A binder for this site has to cover exposed aromatic and aliphatic side chains while accommodating the acidic and basic groups beside them, on a surface made of strands and loops. The target is a lipocalin-like domain-containing protein from Pedobacter, and the binder is a helical minibinder of 73 residues.

Target sequence: MSKSKIAPILLAFTALAFYACKKEVLTDKQAALQQLVGRWPLKYKIRTIEDGFGIRKDTTAYNPVDTLVFSADGKYIQTNKTVIKSGTFTLDEAGESITFSGTPALTQKFNYIRTNTIGLVVSDETDATGYVKVRTLTIDELSK

Starting design: SDRDRRIERDRYLADARELLRDLQQALRELQRARRDEGGSMSPEERQQVEADIRLVQSYIRRNRAYIRRLEAQ

Computed backbone of the complex, before any changes:
């Protein structure tokens, strides 16, 4: 009896173990993807200036409000009545950033992923030339 | 939501407390320089060190007031 049949049995057990893990325990990336999948209106651009003495927020509403639709298969569209833009996305293994396909590709960190809101970092700049650091954070907020 | 506001407040508080530590360190360094190098400083250098000490002390007061406001939320 050839030993070559042992490898397929081991591969089957390995595949079954991965399947069971996915059903019971999600990786950070898988958990982020699960929250991300769906329809997300792009509602606000929010700029926050933080200087250690206070917070100032400037919120601009998008007009029109496009919807980003993320699929479990790694495809996305941006739509407002018609498809404006489409492509693919990937998440890093920590579920902390998203990369959109394109020329060039665009990577954005998540400022937050909550039940009904997602903050995508557009820019995050710190001016630290004096004794006080001034951080300017700009996000796109998606809100169901 | 109240949970989202608390999470955001906690982040601002952590950032503000980090600044407090940095300002306190800067103050200690300025005071050490005045003590250890004061005799070899020009009048202009001494005046700048004193101005920086006053500025950093003012920033510490303002930053602590901000921390208190965040803690009260």
């Amino acid at each position: 009896m050839s030993k070559s049949k042992i490898a397929p049995i081991l591969l089957a057990f390995t595949a079954l173990a991965f399947y069971a893990c996915k059903k019971e325990v999600l990786t950070d990336k898988q958990a982020a993807l699960q929250q991300l999948v769906g329809r997300w209106p792009l509602k606000y651009k929010i700029r926050t200036i933080e200087d250690g003495f206070g917070i100032r927020k400037d919120t601009t509403a998008y007009n029109p409000v496009d919807t980003l639709v993320f699929s479990a298969d790694g495809k996305y569209i941006q739509t407002n009545k018609t498809v404006i833009k489409s492509g693919t996305f990937t998440l890093d293994e920590a579920g902390e950033s998203i990369t959109f396909s394109g020329t060039p590709a665009l990577t954005q960190k998540f400022n937050y992923i909550r039940t009904n809101t997602i903050g995508l970092v557009v820019s995050d700049e710190t001016d630290a030339t004096g004794y006080v650091k001034v951080r300017t954070l700009t996000i796109d907020e998606l809100s169901k | 939501s109240d949970r989202d506001r608390r999470i955001e407040r906690d982040r601002y508080l952590a950032d503000a407390r980090e600044l407090l530590r940095d300002l306190q360190q800067a103050l200690r360094e300025l005071q050490r320089a005045r003590r250890d190098e004061g005799g070899s400083m020009s009048p202009e250098e001494r005046q700048q060190v004193e101005a920086d000490i006053r500025l950093v002390q003012s920033y510490i007061r303002r930053n602590r007031a901000y921390i208190r406001r965040l803690e009260a939320q």

All structures and outcomes here are computed, and no statement about binding has been checked by experiment.

In the starting model, binder helix 1 runs past the target's R114, K57, E50 and R135 and on toward Y131. Helix 2 lies along the target's Y131 and the loop around F53. Each variant makes one substitution in the working design, the best so far, and is compared with it.

## Variant 1: L30F

L30F underperforms by a wide margin in silico. Binder L30, in helix 1, only grazes the target's Y131, and phenylalanine does make fuller contact. However, binder D52 loses its hydrogen bond to Y131, L23 comes off the same ring, and D15 stops resting against target E50. The bulkier side chain probably disturbs an arrangement worth more than the contact it adds.

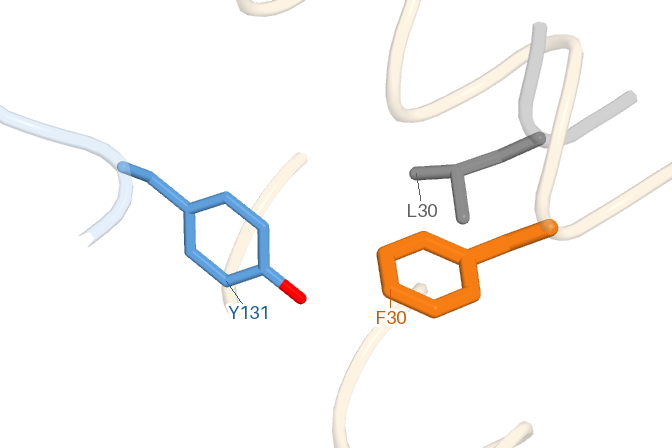
L30F beside target Y131, with the old side chain in gray, the new one in orange and target residues in blue. In every panel, a dashed line is a polar contact in that particular model; the text counts only contacts that most of the models share.

## Variant 2: L55F

L55F is computed to be strongly unfavorable. Binder L55 rests against the target's Y131 from helix 2, and with phenylalanine there the complex cannot be modelled with confidence. There are no reliable new contacts to read, but a rigid ring may fit poorly among the other side chains around the tyrosine.

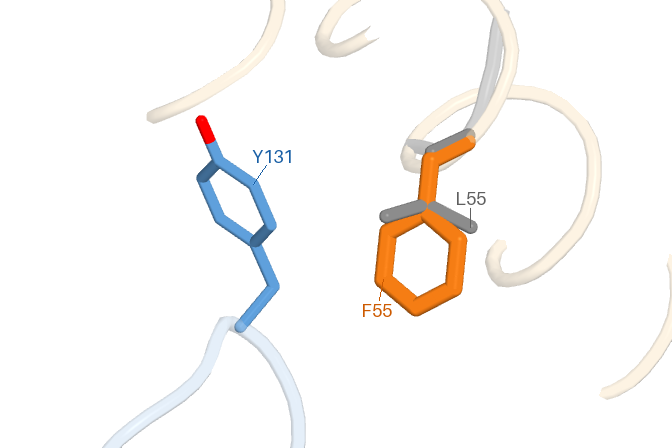
L55F laid onto the earlier design's pose, with target Y131.

## Variant 3: R69L

With R69L, the design underperforms badly in silico. Binder R69, in helix 2, donates a hydrogen bond to the backbone of target F53. Leucine is shorter and has no side-chain donor, and the variant finds no dependable placement. This suggests that the polar link helps hold the helix against the loop.

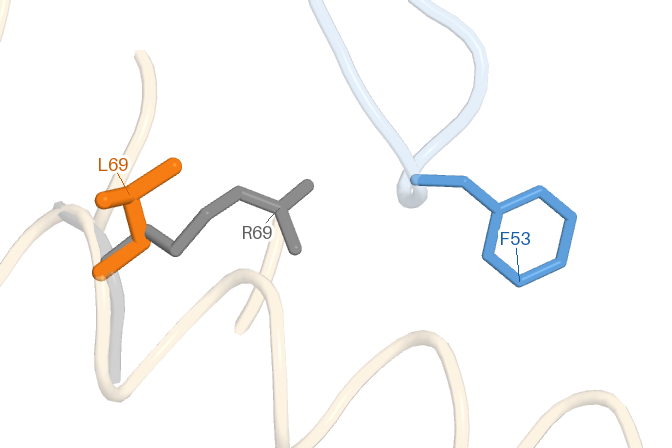
R69L superposed on the earlier design's pose, near target F53.

## Variant 4: Y59G

Y59G comes out as highly unfavorable in the computation. From helix 2, binder Y59 spans the target's F53, Y131 and V132, tying two loops together. Glycine removes that bridge and also tends to destabilize helices. Either effect could explain why the binder's position becomes uncertain.

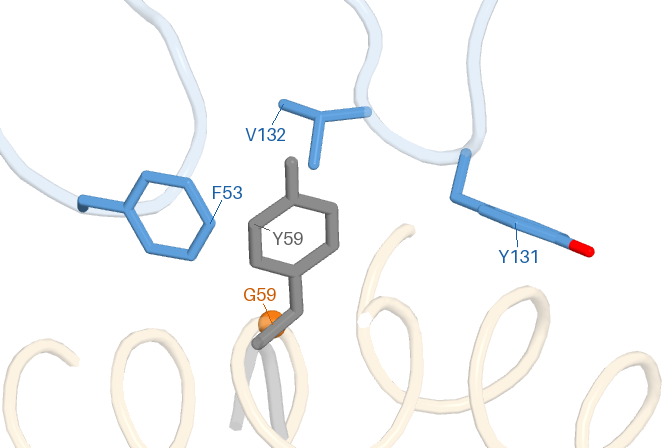
Y59G laid onto the earlier design's pose, with target F53, Y131 and V132.

## Variant 5: L19N

L19N outperforms the starting design in silico. Binder L19, in helix 1, sits against the target's G52 and V132. Asparagine only brushes those residues and the target's D51 and K133, while binder L23 gains contact with V132. A small amide may suit this partly polar spot and let the helix settle, though such light contacts do not fully explain the gain. L19N is carried forward into the working design.

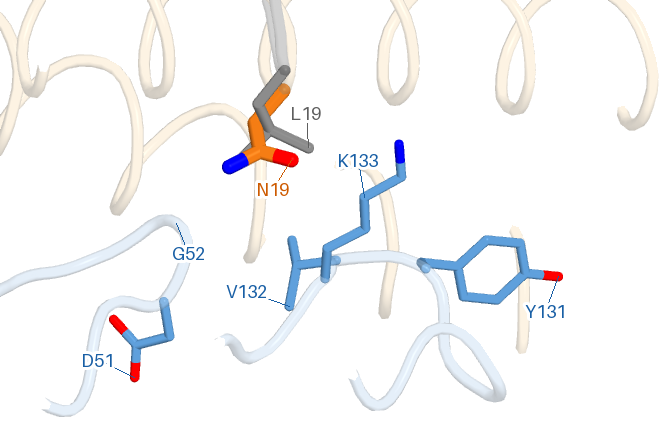
L19N among target D51, G52, Y131, V132 and K133.

## Variant 6: Y66R

Y66R falls far below the working design in silico. Binder Y66, in helix 2, lies across the target's G52, F53 and G54, and the arginine variant has no well-defined binding mode. Glycines leave the loop backbone exposed, and a flat ring probably covers it better than a flexible, charged chain.

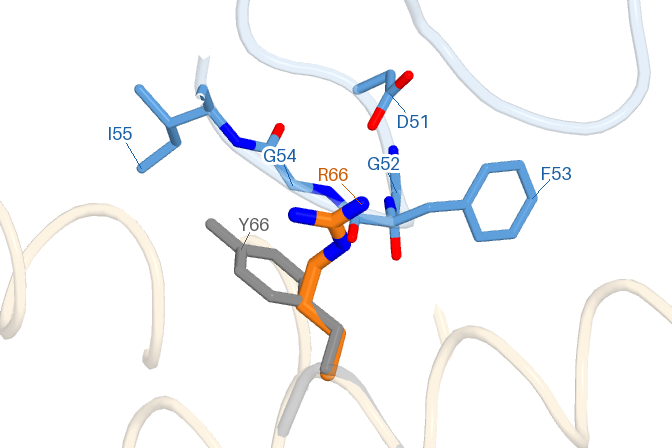
Y66R superposed on the earlier design's pose, beside the target segment from D51 to I55.

## Variant 7: Y59V

Y59V is computed to be very unfavorable. Valine keeps the position hydrophobic, yet no trustworthy complex emerges. Like glycine, it is probably too short to reach across the target's F53, Y131 and V132, although both residues also form helices less readily than tyrosine.

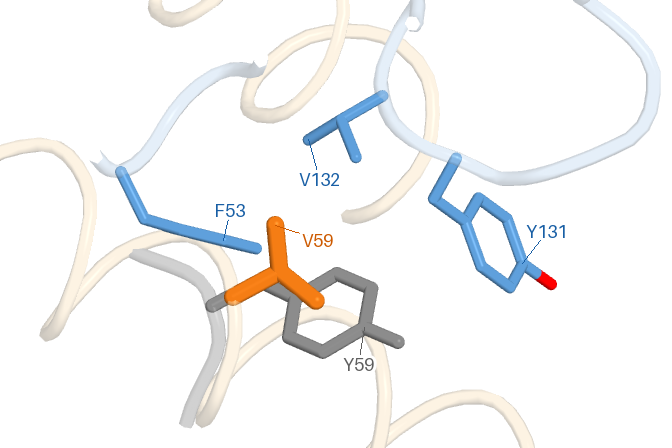
Y59V laid onto the earlier design's pose, with target F53, Y131 and V132.

## Variant 8: N63D

N63D underperforms severely in silico. Binder N63, in helix 2, touches target F53 and hydrogen-bonds to the backbone of G52. Aspartate has nearly the same shape, but the model no longer places the binder reliably. The likely cause is that a carboxylate cannot donate to a backbone carbonyl, and it also brings negative charge toward the target's E50 and D51.

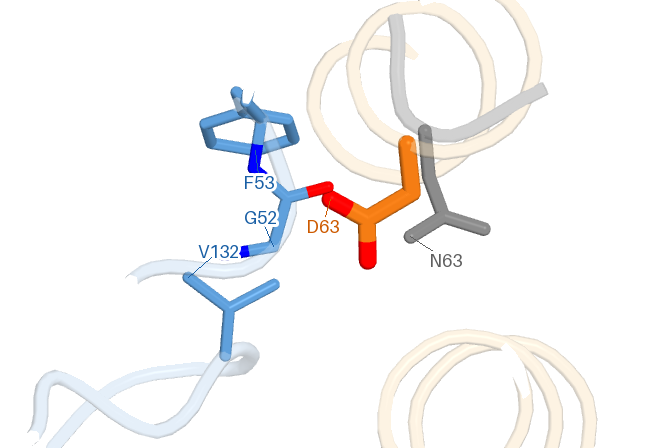
N63D superposed on the earlier design's pose, with target G52, F53 and V132.

## Variant 9: R62I

The computation finds R62I strongly unfavorable. Binder R62, in helix 2, leans on the target's F53. Isoleucine keeps that contact, and binder L30 even gains contact with target Y131, so the contacts do not account for the drop. Arginine may offer a cation–π interaction or better helix stability, but that is conjecture.

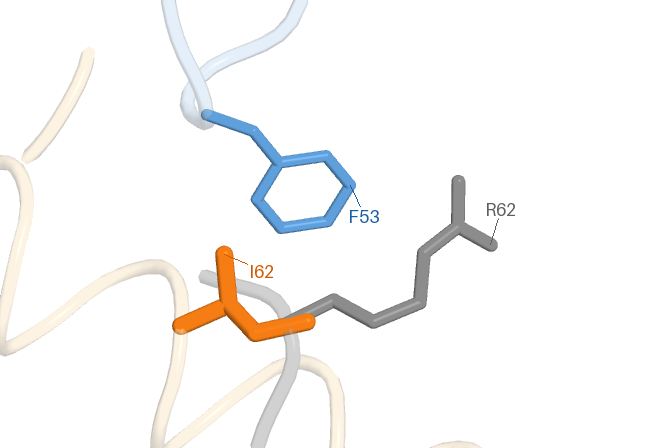
R62I next to target F53.

## Variant 10: E18L

E18L underperforms in silico. Binder E18, in helix 1, just reaches the target's K133, whereas leucine makes no lasting contact with the target. Binder L30 gains contact with target Y131, but D15 loses its contact with E50. A hydrophobic group with no partner may be a poor exchange for a polar one at this edge.

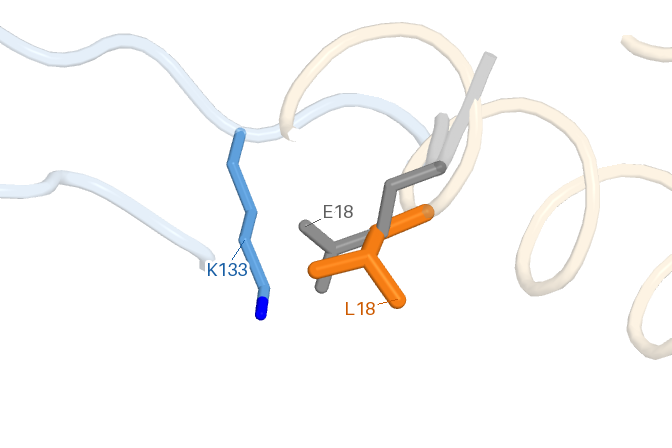
E18L near target K133.

## Variant 11: Y66Q

Y66Q is computed to be heavily unfavorable. Glutamine leaves the binder's placement unresolved, just as arginine does. Since a neutral replacement also fares poorly, the shared problem is more plausibly the missing ring over the target's G52, F53 and G54 than the added charge.

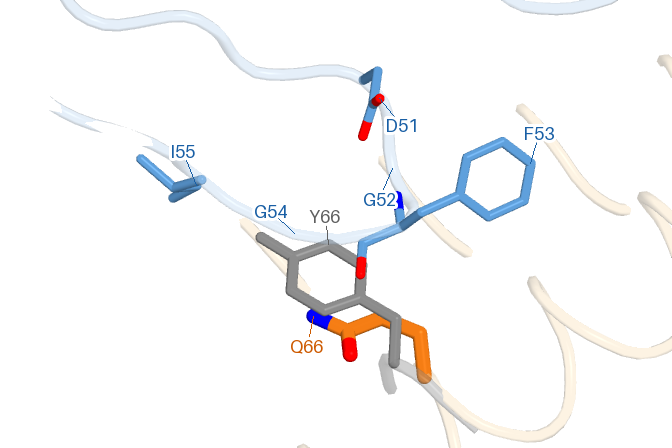
Y66Q laid onto the earlier design's pose, beside the target segment from D51 to I55.

## Variant 12: D15F

With D15F, the variant outperforms the working design in silico. Binder D15, in helix 1, presses against the target's E50, putting two negative charges close together. Phenylalanine removes that repulsion and lies against E50, K133 and R135, whose long side chains offer aliphatic surface to a ring.

The neighboring binder residues also engage target K133. E18 and N19 now rest against it, E18 and D22 form salt bridges with it, and N19 hydrogen-bonds to its backbone, while L23 gives up target V132. Charge relief and closer seating of the helix probably both contribute. D15F joins L19N in the working design.

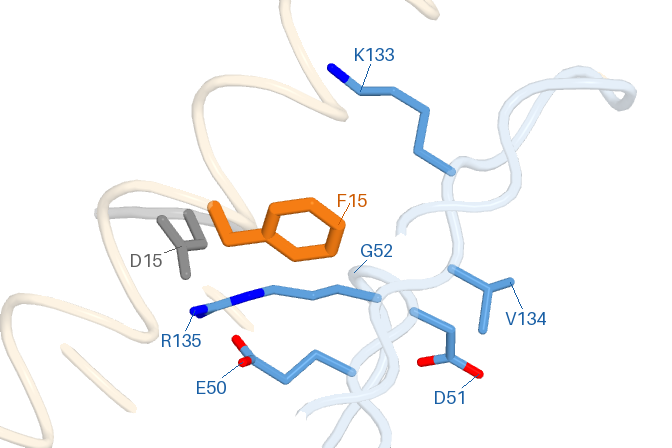
D15F among target E50, D51, G52, K133, V134 and R135.

## Variant 13: N19Q

N19Q performs about as well as the working design in silico. Glutamine keeps the hydrogen bond to the backbone of target K133, adds one to the backbone of D51, and shifts its packing from K133 to V132. Binder Y12 also gains a hydrogen bond to target K57, and F15 reaches D51. These additions bring no net benefit, so either amide seems to serve. N19 stays.

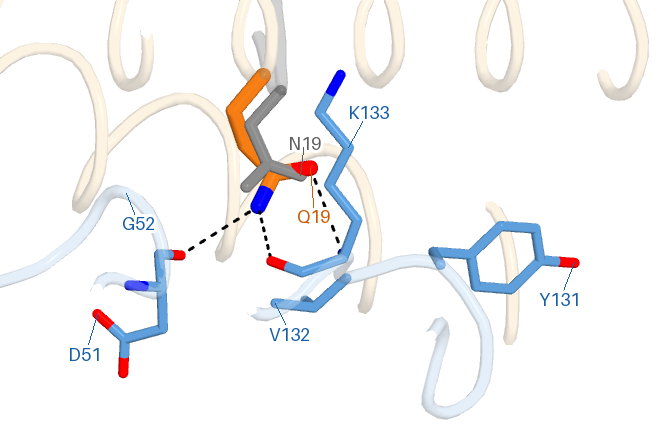
N19Q with target D51, G52, Y131, V132 and K133.

## Variant 14: E18Q

E18Q is computed to be roughly neutral. Binder E18 loses its salt bridge and its packing with target K133, and glutamine finds no stable partner. Meanwhile, binder Y12 hydrogen-bonds to target K57 and N63 closes against G52. The salt bridge looks dispensable, perhaps because binder D22 also pairs with K133. Together with E18L, tested before F15 was present, this hints that polarity matters more here than charge. E18 is retained.

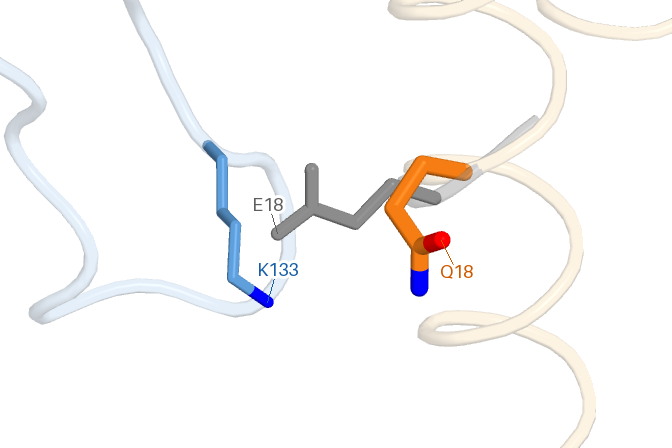
E18Q beside target K133.

## Variant 15: L23P

L23P proves unfavorable in the computation. Binder L23, in helix 1, lies against the target's Y131, which proline scarcely reaches. Binder L30 also leaves that ring, D52 loses its hydrogen bond to it, and E18 no longer rests against target K133. Binder N63 gains contact with target G52. Proline lacks the backbone NH that a helix needs, so distortion probably explains the wider losses.

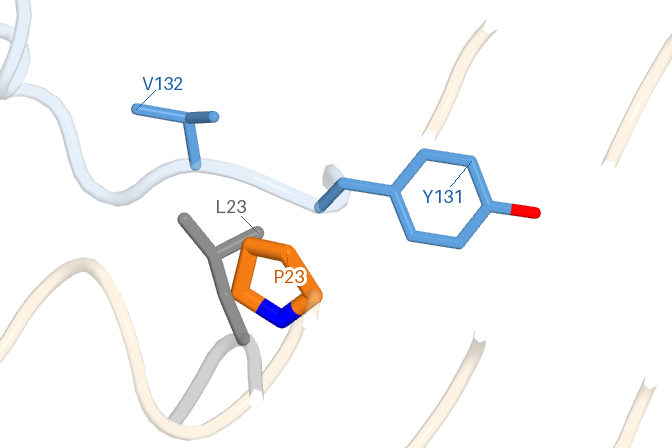
L23P near target Y131 and V132.

## Variant 16: N19P

N19P underperforms the working design in silico. Proline touches target V132 but gives up the hydrogen bond to the K133 backbone. Binder F15 gains contact with target D51, while E18's packing and D22's salt bridge with K133 are lost, along with L30's contact with Y131. The missing amide and a strained helix are both plausible causes, and this variant cannot separate them.

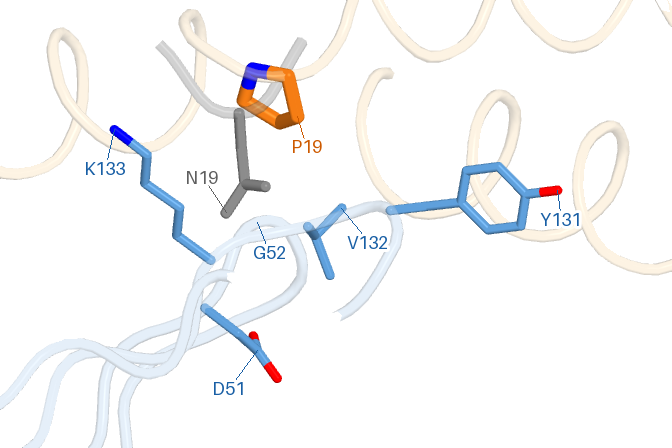
N19P with target D51, G52, Y131, V132 and K133.

## Variant 17: R11E

R11E leaves the computed outcome essentially unchanged. Binder R11, in helix 1, forms a salt bridge with target E50 in the starting design, but in the working design it only skims E50 and R135. Glutamate likewise just brushes E50. The position appears too peripheral for a charge reversal to matter, and R11 is kept.

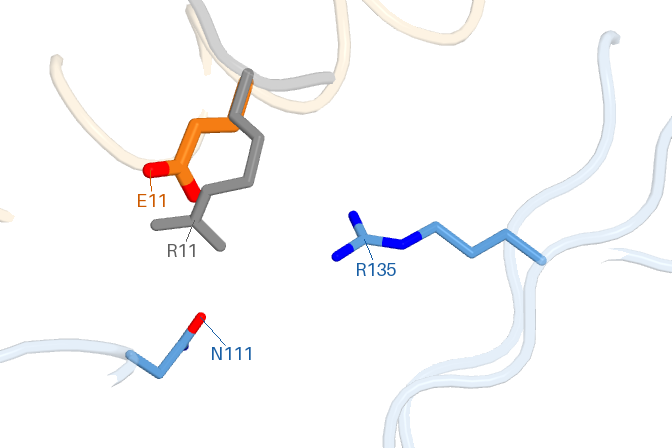
R11E with target N111 and R135.

## What the target wants from a binder

The best design is variant 12, which carries L19N and D15F. It far outperforms the starting design in silico, and its interface is predicted with confidence.

Final design: SDRDRRIERDRYLAFARENLRDLQQALRELQRARRDEGGSMSPEERQQVEADIRLVQSYIRRNRAYIRRLEAQ

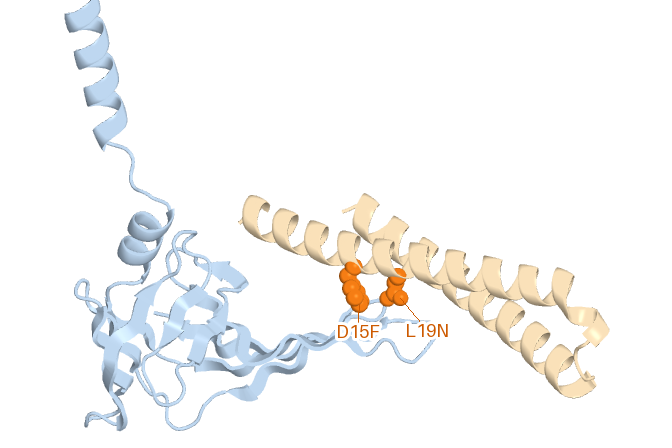
The whole final complex, with the target in pale blue, the binder in pale orange and the side chains that differ from the start as orange spheres.

The predictions favor a close fit around the target's two exposed aromatic residues. For the F53 loop, the binder supplies rings at Y59 and Y66, hydrogen bonds to the backbone from N63 and R69, and an arginine at 62. Target Y131 is surrounded by binder L23, A26, L30, L55, V56 and Y59, with a hydrogen bond from D52. Leucine is preferred to phenylalanine at 30 and 55, so added bulk is best avoided there.

Facing the target's E50, K133 and R135, the predictions favor an aromatic at binder position 15 over an acid, an amide at 19, and a polar residue at 18. Position 11 tolerates either charge. The binder's D4, E8 and D22 form modelled salt bridges with target R114, K57 and K133, and Y12 covers E50 and I55, but none of these positions is tested by substitution.

The changes to avoid, as computed, are removing the rings or hydrogen-bond donors that face the F53 loop, putting proline within helix 1, and placing a carboxylate directly against target E50. An extra contact does not by itself signal a better design, since several variants gain one and still underperform.